# Tuning an antibody against a bacterial DUF3768 protein

Our target is a bacterial DUF3768 domain-containing protein.

Here is its sequence, whose residues we name without a prefix: MTNPKTLRIRELNDTLRRTGLGGNILITRGIKSLSDIAMLSAIEHVRTFDAFTPDNDPHGEHDFGSFSIEGRKVFWKIDYYAPDMLHGSEDPADPTQTRRVLTIMLAEEY

Here is our starting antibody Fv, with heavy (H:) and light (L:) chains each numbered sequentially: VH: QVQLVQSGAEVKKPGSSVKVSCKASGGISSTEPIHWVRQAPGQGLEWIGRIMPLYDDTNYNQKFKGRATITADKSTSTAYMELSSLRSEDTAVYYCARDIRYTPPLLAYWGQGTLVTVSS VL: QIQLTQSPSSLSASVGDRVTITCSASSSVDRLYWYQQKPGKAPKAWIYYNSNLASGVPSRFSGSGSGTDYTLTISSLQPEDFATYYCQQLEKGTLTFGGGTKVEIK

Co-folded model of the target and the binder:
Amino acid sequence: MTNPKTLRIRELNDTLRRTGLGGNILITRGIKSLSDIAMLSAIEHVRTFDAFTPDNDPHGEHDFGSFSIEGRKVFWKIDYYAPDMLHGSEDPADPTQTRRVLTIMLAEEY
Amino acid sequence: QVQLVQSGAEVKKPGSSVKVSCKASGGISSTEPIHWVRQAPGQGLEWIGRIMPLYDDTNYNQKFKGRATITADKSTSTAYMELSSLRSEDTAVYYCARDIRYTPPLLAYWGQGTLVTVSS
Amino acid sequence: QIQLTQSPSSLSASVGDRVTITCSASSSVDRLYWYQQKPGKAPKAWIYYNSNLASGVPSRFSGSGSGTDYTLTISSLQPEDFATYYCQQLEKGTLTFGGGTKVEIK
């Protein structure tokens, strides 16, 4: 049974990933170096990603995923910063204490 | 507190191989990379490679391709780095390092280091 | 492979001084990291994603820069800050470190 804090973190992460709201989205140079179509496809795959399993999402937070675009492996990851961006968040379930950053990158950039 | 505990110092002859272990208290996450970095006496840091255990995905510094092999065993919470065809210039302290959740610095936690001395 | 050139390679400074260390990349990078290492010890993560302080790093440290030019600044040097600082990048699957900057007490 997933605890309420984990479910809250998951909801905040899914909102950012699906809508772009509640944090920042960063796209790395590797992703930008793809064709325009491939880059837009990678962004759309992140938005619609639902292939979470206990093995690839062991904490249940929906904060990491992987897929392939044109034979290239893509990773995406959500990181939790404190609002000052100087420290990690003290409570990722609390958006007032957290700045979320979703990064979309090639696997070799991770 | 997460700890990375590495195997002990080794003295090796040129041409042989060494396999350094790195045991993670609290287990090895399938989604967080484990890196190996070395530092020769009086020198700077040099990245060897890393493994992403979920997909058995490895990347190596081109300098070490063909000589270095990085593996991870989730059941024992242990990562390994094997370096073959050793030379005297491979004498260094070898570190494992990894990121831990909620604070995303790339190399957040480091093992204590393993001195490998290559001499005839 | 992107090369990182740190400057200076060493410096001497007094407690209370403002210290600036530079890291120049041979081509543009998106993410730059800094590590502190004291003699006989493993490095410690210090600054990540250009300007974010790792846990426990005092606020007198700051990181800035973009593209090819990055800096680590200590606003008022303290005795515990004497160490070697390394920059690091990860682009196109290759992680590289700068050569290090040794900060010594004058």
């Amino acid at each position: 049974m997933t605890n309420p804090k984990t479910l809250r973190i998951r909801e905040l992460n899914d909102t950012l990933r699906r809508t772009g709201l509640g944090g920042n989205i960063l796209i790395t140079r590797g992703i930008k170096s793809l064709s325009d179509i491939a880059m837009l496809s990678a962004i759309e795959h992140v938005r619609t990603f639902d292939a979470f399993t206990p093995d690839n999402d062991p904490h249940g937070e929906h904060d990491f995923g992987s897929f392939s675009i044109e034979g290239r492996k893509v990773f995406w990851k959500i990181d939790y910063y404190a609002p000052d961006m100087l420290h990690g968040s003290e409570d990722p379930a609390d958006p007032t204490q957290t700045r979320r950053v979703l990064t979309i990158m090639l696997a070799e950039e991770y | 507190q997460v700890q990375l505990v590495q195997s002990g110092a080794e003295v090796k002859k040129p041409g042989s191989s060494v396999k350094v272990s790195c045991k993670a208290s609290g287990g090895i996450s399938s989604t967080e990379p484990i890196h190996w970095v070395r530092q020769a006496p009086g020198q700077g840091l040099e990245w060897i490679g890393r493994i992403m255990p979920l997909y058995d995905d490895t990347n190596y510094n081109q300098k070490f391709k063909g000589r270095a092999t990085i593996t991870a065993d989730k059941s024992t919470s242990t990562a390994y780095m094997e370096l073959s065809s050793l030379r005297s210039e491979d004498t260094a302290v070898y570190y494992c390092a990894r990121d831990i959740r909620y604070t995303p610095p790339l190399l957040a936690y480091w093992g204590q280091g393993t001195l490998v001395t290559v001499s005839s | 492979q992107i090369q990182l050139t740190q400057s200076p390679s060493s410096l001497s400074a007094s407690v209370g001084d403002r210290v600036t260390i530079t890291c120049s990349a041979s081509s543009s990078v998106d993410r730059l990291y800094w590590y502190q290492q004291k003699p006989g010890k493993a490095p410690k993560a210090w600054i990540y994603y250009n300007s974010n302080l790792a846990s426990g790093v005092p606020s007198r440290f700051s990181g800035s820069g973009s593209g090819t030019d990055y800096t680590l600044t200590i606003s008022s040097l303290q005795p515990e800050d004497f160490a070697t600082y390394y920059c690091q990048q990860l682009e196109k699957g290759t992680l590289t470190f700068g050569g290090g900057t040794k900060v010594e007490i004058k």

All structures and binding effects here are computed estimates that experiments would have to confirm.

## Trial 1

In the variant with H:aspartate 57 to serine, H:isoleucine 100 to threonine and L:aspartate 30 to asparagine, the predicted interaction is weakened. The aspartates formed salt bridges with Lys73 and Arg29, respectively, which neutral replacements cannot do. Without a reliable pose, we can only suspect the lost charges. The starting antibody remains the best design so far.

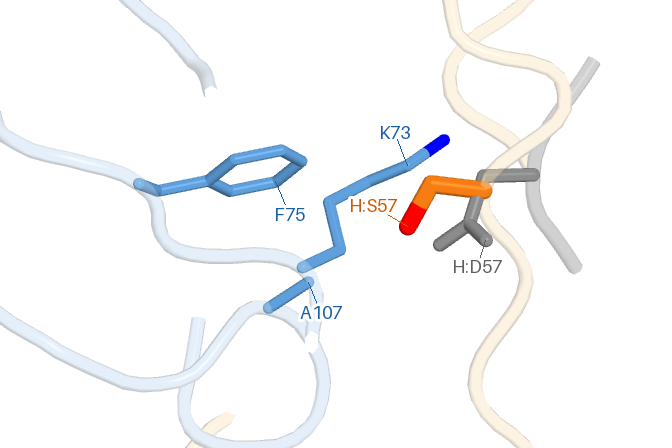
H:aspartate 57 to serine, old side chain gray and new orange, with the target's Lys73, Phe75 and Ala107 in blue. In every panel, a dashed line is a polar contact in that particular model; the text counts only contacts that most of the models share.

## Trial 2

The CDR-H3 mutation H:proline 105 to histidine is predicted to strengthen binding greatly. Proline made no lasting contact, whereas histidine rests against Tyr110, the last residue of our target sequence. The pose shifts, and H:Asn59 and L:Asn52 gain hydrogen bonds to the target's backbone, though some other contacts go. An aromatic partner for Tyr110 plausibly drives the gain. We keep it.

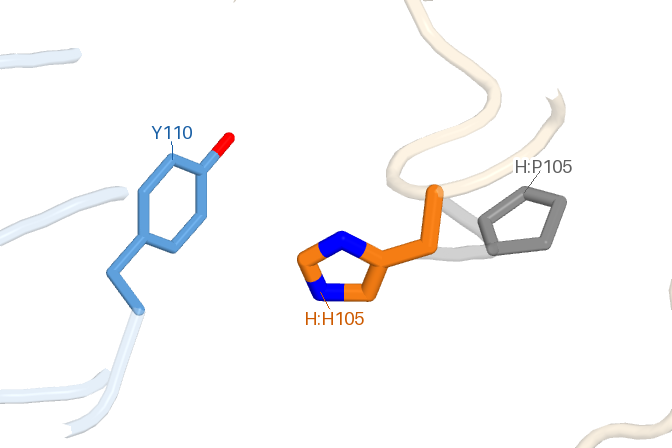
H:proline 105 to histidine, beside the target's Tyr110.

## Trial 3

Next come H:aspartate 57 to serine and L:leucine 95 to valine: predicted binding worsens sharply. Serine still touches Phe75 but gives up the salt bridge and packing with Lys73. Neither residue at L:95 steadily contacts the target, so the missing carboxylate is our likelier explanation.

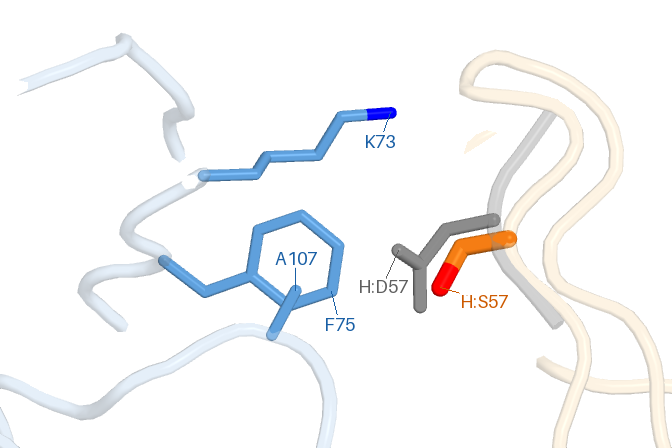
H:aspartate 57 to serine, with Lys73, Phe75 and Ala107.

## Trial 4

Following H:threonine 31 to proline and L:lysine 92 to leucine, the complex shows greatly improved predicted binding. Proline keeps threonine's contact with Phe64 and adds Tyr110, setting a nonpolar ring against aromatic ones. Leucine only grazes Glu108, but removes a positive charge near Arg29. Better packing, less repulsion or both could be at work, and we carry both mutations forward.

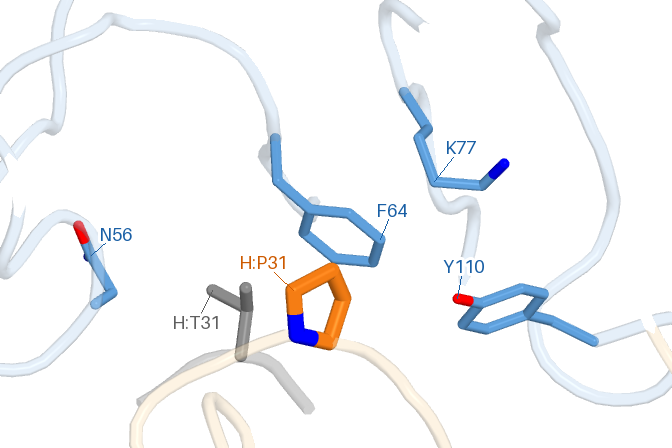
H:threonine 31 to proline, with Asn56, Phe64, Lys77 and Tyr110.

## Trial 5

Carrying H:aspartate 57 to valine and L:aspartate 30 to methionine, the antibody is predicted to bind far more weakly than the best design so far. We trade salt bridges with Lys73 and Arg29 for valine against Ala107 and methionine brushing Tyr81 and Met85. The pose moves, and these modest contacts seem poor compensation.

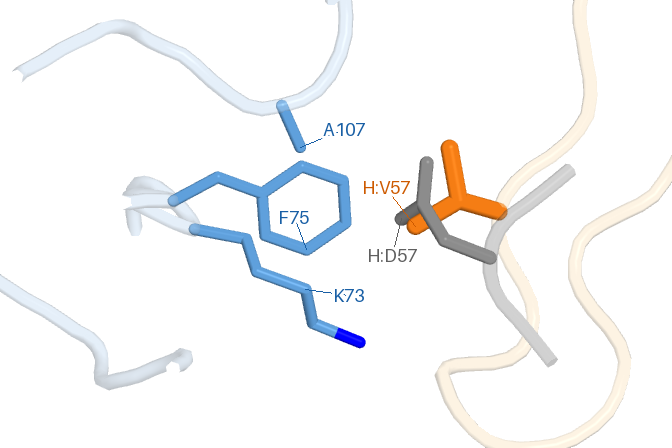
H:aspartate 57 to valine, with Lys73, Phe75 and Ala107.

## Trial 6

In the variant with H:proline 33 to methionine, H:methionine 52 to arginine and H:histidine 105 to leucine, the computed interaction is severely weakened. H:Pro33 lay against Tyr110, H:Met52 against Phe64, Phe75 and Tyr110, and H:His105 by now hydrogen-bonded to the Glu109 backbone. We get no trustworthy pose, but pushing a charge into that aromatic patch may be costly.

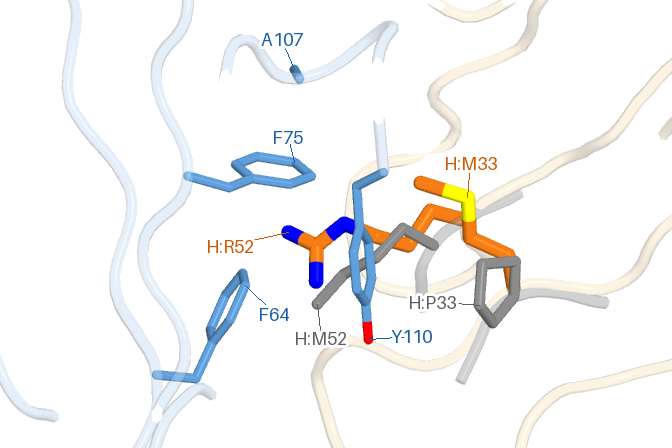
H:methionine 52 to arginine and H:proline 33 to methionine, with Phe64, Phe75 and Tyr110.

## Trial 7

The CDR-H3 mutation H:leucine 106 to alanine is predicted to weaken binding greatly. Notice that neither side chain steadily touches the target, so direct contacts don't explain this. Elsewhere, contacts rearrange, with H:Pro31 losing Tyr110 and H:Leu54 losing Pro58. Perhaps leucine's bulk supports the loop from behind.

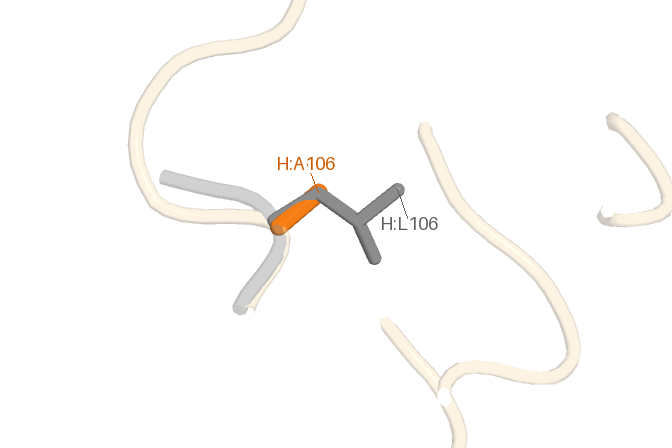
H:leucine 106 to alanine, with the old binder laid onto the new pose and no target residue close enough to draw.

## Trial 8

Now consider H:glutamate 32 to tyrosine, H:aspartate 57 to methionine and L:leucine 90 to lysine: modelled binding becomes much worse. Tyrosine, like glutamate, hardly reaches the target, while lysine gains a hydrogen bond to the Glu109 backbone. Methionine lies against Lys73 and Ala107 in a shifted pose, hinting that packing cannot replace the salt bridge.

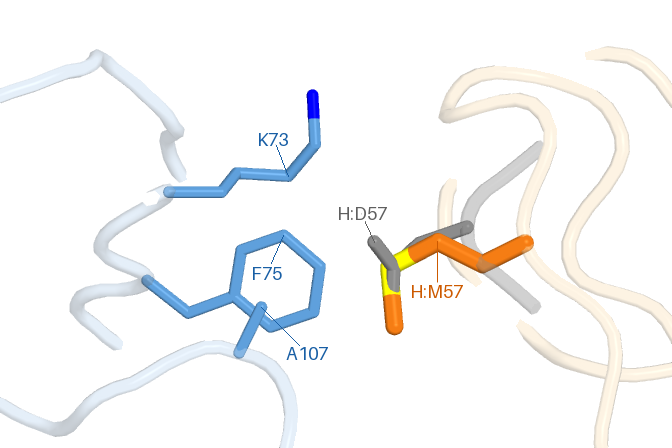
H:aspartate 57 to methionine, with Lys73, Phe75 and Ala107.

## Trial 9

Following H:glutamate 32 to arginine, H:tyrosine 55 to aspartate and H:asparagine 59 to glutamine, the complex shows impaired predicted binding. Tyrosine spread across Asn56, Phe64, Gly65 and Ser66. Aspartate gains a salt bridge with Lys73 but lets go of Asn56 and Gly65. Arginine stays peripheral, and glutamine leans on Glu108. The broad ring may be worth more than another charge pair.

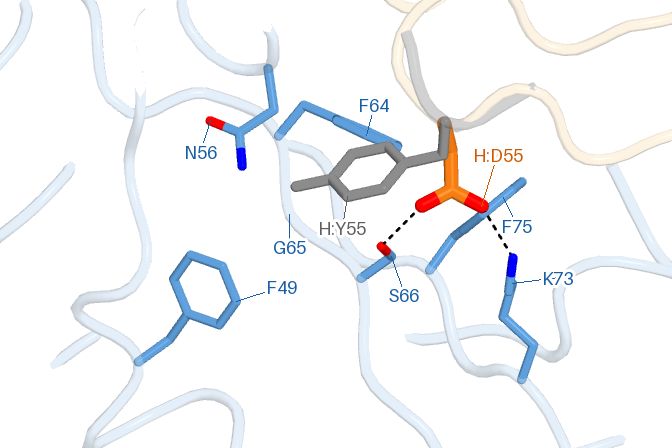
H:tyrosine 55 to aspartate, with Asn56, Phe64, Ser66, Lys73 and Phe75.

## Trial 10

Carrying H:tyrosine 55 to leucine, H:aspartate 57 to proline and L:glycine 93 to alanine, the antibody has a far weaker predicted interaction than the best design so far. Its placement is uncertain, but leucine cannot make tyrosine's hydrogen bonds to Asn56 and Ser66, and proline has no charge for Lys73. Alanine might also disturb glycine's backbone bond with Glu108.

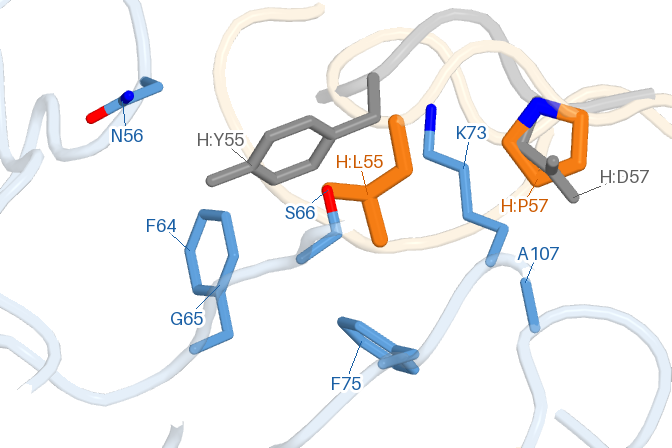
H:tyrosine 55 to leucine and H:aspartate 57 to proline, with Asn56, Phe64, Ser66 and Lys73.

## Trial 11

In the variant with H:serine 29 to phenylalanine and H:glutamate 32 to leucine, the modelled interaction is much weakened. Serine sat against Pro58, its backbone bonded to His59, and glutamate skimmed Tyr110. Neither replacement finds a steady partner, and the pose shifts. The added hydrophobic surface apparently goes unused.

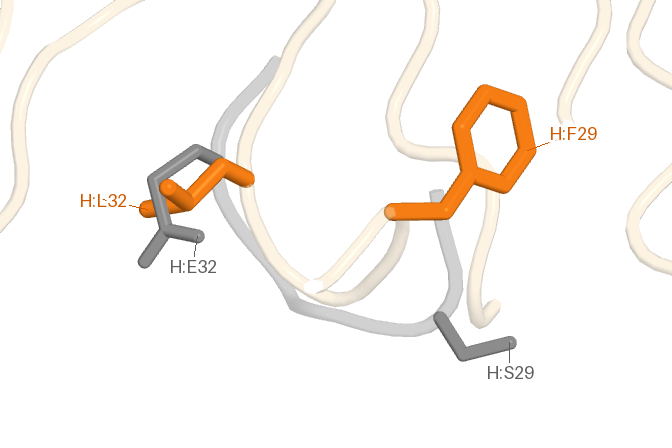
H:serine 29 to phenylalanine and H:glutamate 32 to leucine, with the old binder laid onto the new pose and no target residue close enough to draw.

## Trial 12

The CDR-H2 mutations H:arginine 50 to leucine, H:leucine 54 to tyrosine and H:asparagine 59 to valine are predicted to weaken binding severely. Arginine hydrogen-bonded to the backbone of Ala107 and Tyr110, which leucine's side chain cannot do. H:Leu54 touched Pro58, and H:Asn59 contributed little contact. Losing arginine is a reasonable suspect, though we have no dependable pose to check.

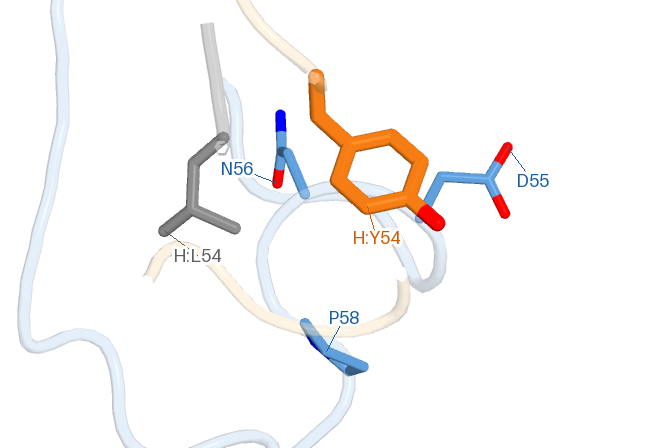
H:leucine 54 to tyrosine, with Asp55, Asn56 and Pro58.

## Trial 13

We turn to H:leucine 54 to histidine, L:leucine 90 to histidine and L:leucine 92 to aspartate: predicted binding improves. H:His54 exchanges Pro58 for Asp55 and Asn56, hydrogen-bonding to Asp55. Where the light-chain leucines scarcely touched the target, L:His90 meets Tyr110 and L:Asp92 forms a salt bridge with Arg29, despite the like charge of nearby Glu109. Any of these could help, and we keep all three.

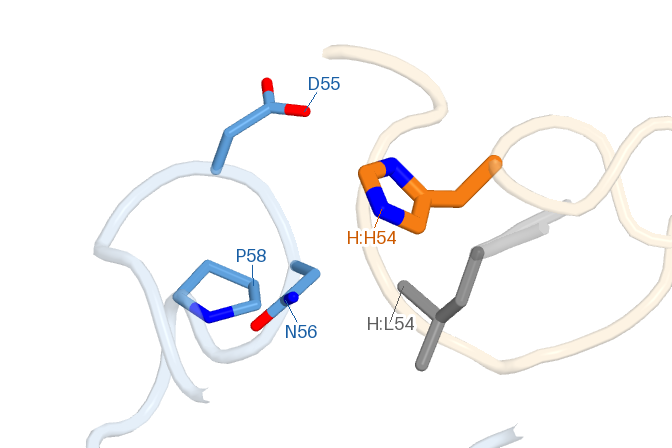
H:leucine 54 to histidine, with Asp55, Asn56 and Pro58.

## Trial 14

Following H:proline 33 to phenylalanine and H:arginine 101 to tyrosine, the complex shows badly impaired computed binding. Phenylalanine retains the Tyr110 contact. Tyrosine hydrogen-bonds to Asp63 but forfeits arginine's salt bridges with Glu61 and Asp63, and H:Asp57 loses its bridge to Lys73. Lost charge, crowding near Tyr110 or both may be responsible.

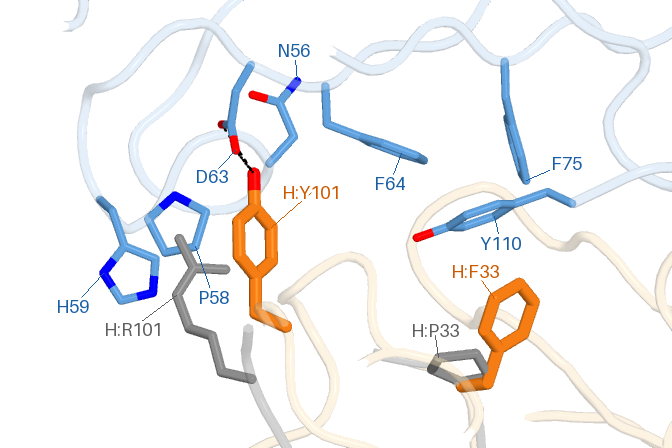
H:arginine 101 to tyrosine and H:proline 33 to phenylalanine, with His59, Asp63 and Tyr110, and the old binder laid onto the new pose.

## Trial 15

Carrying H:aspartate 57 to valine and L:arginine 31 to phenylalanine, the antibody is expected to bind far more weakly than the best design so far. Valine merely brushes Lys73 and Phe75, with no salt bridge, and phenylalanine loses arginine's hydrogen bond and packing with Tyr81. Both remove polar contacts, so we cannot divide the blame.

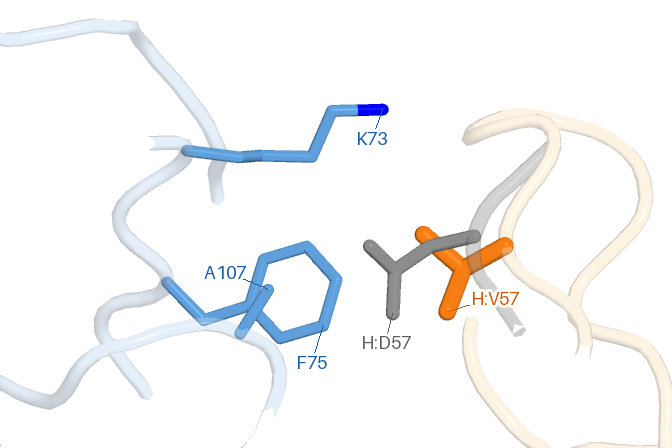
H:aspartate 57 to valine, with Lys73, Phe75 and Ala107.

## Trial 16

In the variant with H:tyrosine 55 to arginine, H:arginine 101 to lysine and L:aspartate 92 to glycine, the predicted interaction is greatly weakened. Lysine preserves the salt bridges with Glu61 and Asp63. The more visible losses, and possibly the costlier ones, lie elsewhere: H:Arg55 lacks tyrosine's contacts with Phe75 and Lys73, and glycine drops the Arg29 salt bridge.

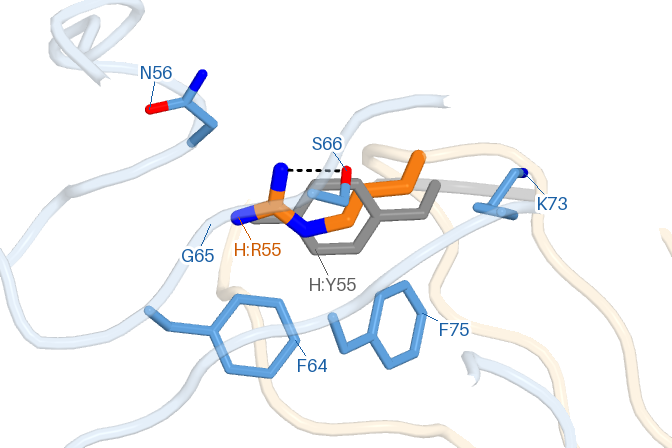
H:tyrosine 55 to arginine, with Phe64, Ser66, Lys73 and Phe75.

## Trial 17

The heavy-chain loop mutations H:serine 29 to leucine, H:proline 31 to alanine and H:tyrosine 102 to histidine are predicted to weaken binding. Position H:29 had little contact left to lose. Alanine touches Pro58 instead of Phe64, while histidine keeps Tyr80 but loses tyrosine's hydrogen bond and packing with Glu61, perhaps because it is shorter.

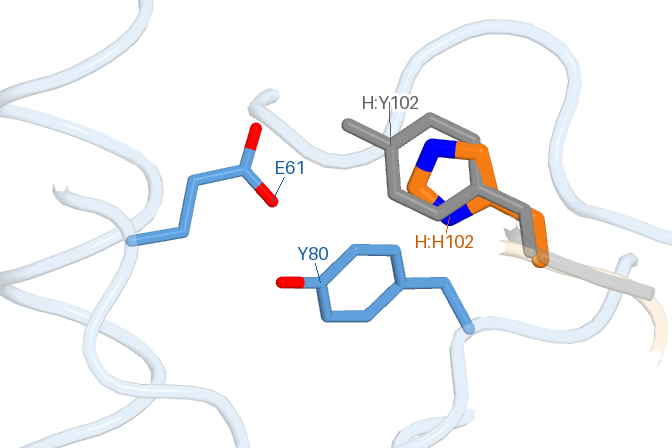
H:tyrosine 102 to histidine, with Glu61 and Tyr80.

## Trial 18

Now take H:serine 29 to tyrosine, H:arginine 50 to leucine and H:histidine 105 to tryptophan: computed binding falls steeply. Serine only grazed Asp55 and Pro58, but arginine held the backbone of Ala107 and Tyr110, and tryptophan may be too large for histidine's place against Tyr110. With no credible pose, the cause stays open.

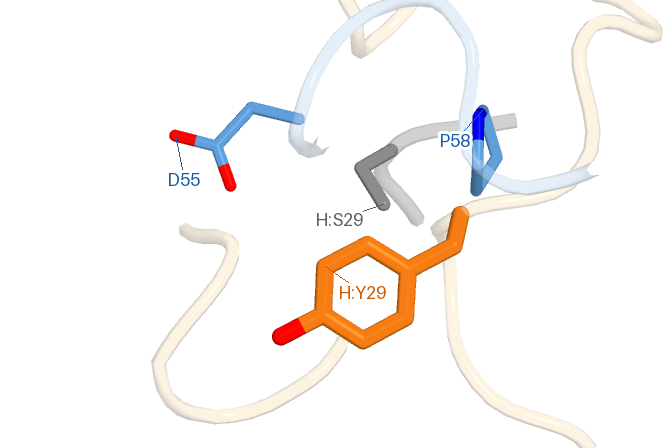
H:serine 29 to tyrosine, with Asp55 and Pro58.

## What this target wants

Our best design overall comes from trial 13: VH: QVQLVQSGAEVKKPGSSVKVSCKASGGISSPEPIHWVRQAPGQGLEWIGRIMPHYDDTNYNQKFKGRATITADKSTSTAYMELSSLRSEDTAVYYCARDIRYTPHLLAYWGQGTLVTVSS VL: QIQLTQSPSSLSASVGDRVTITCSASSSVDRLYWYQQKPGKAPKAWIYYNSNLASGVPSRFSGSGSGTDYTLTISSLQPEDFATYYCQQHEDGTLTFGGGTKVEIK

It carries H:threonine 31 to proline, H:leucine 54 to histidine, H:proline 105 to histidine, L:leucine 90 to histidine and, by way of leucine, L:lysine 92 to aspartate. Its interface is confidently modelled, and its predicted binding is far better than at the start. Of these mutations, only the one at H:105 was tested alone.

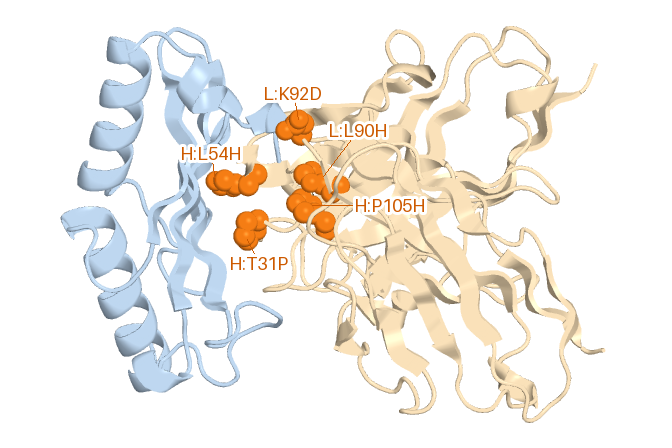
The whole final complex, target pale blue and binder pale orange, with side chains that differ from the start as orange spheres.

So what do the predictions favor? First, cover the aromatic patch of Phe64, Phe75 and Tyr110 with rings and nonpolar side chains: H:Pro31, H:Pro33, H:Met52, H:Tyr55, H:His105 and L:His90.

Second, they favor matching the surrounding charges, with H:Asp57 facing Lys73, H:Arg101 facing Glu61 and Asp63, H:Lys74 facing Asp55, and L:Asp92 facing Arg29.

Third, they favor hydrogen-bonding side chains: H:Arg50 and H:Asn59 for the backbone at the target's end, H:His54 for Asp55, H:Tyr102 for Glu61, and L:Arg31 for Tyr81.

Although most mutations came in groups, the predictions argue against neutralizing H:Asp57, replacing H:Arg50 or H:Tyr55, and adding bulk at H:29 or H:33. They also favor keeping H:Leu106, which seems to matter without steadily touching the target.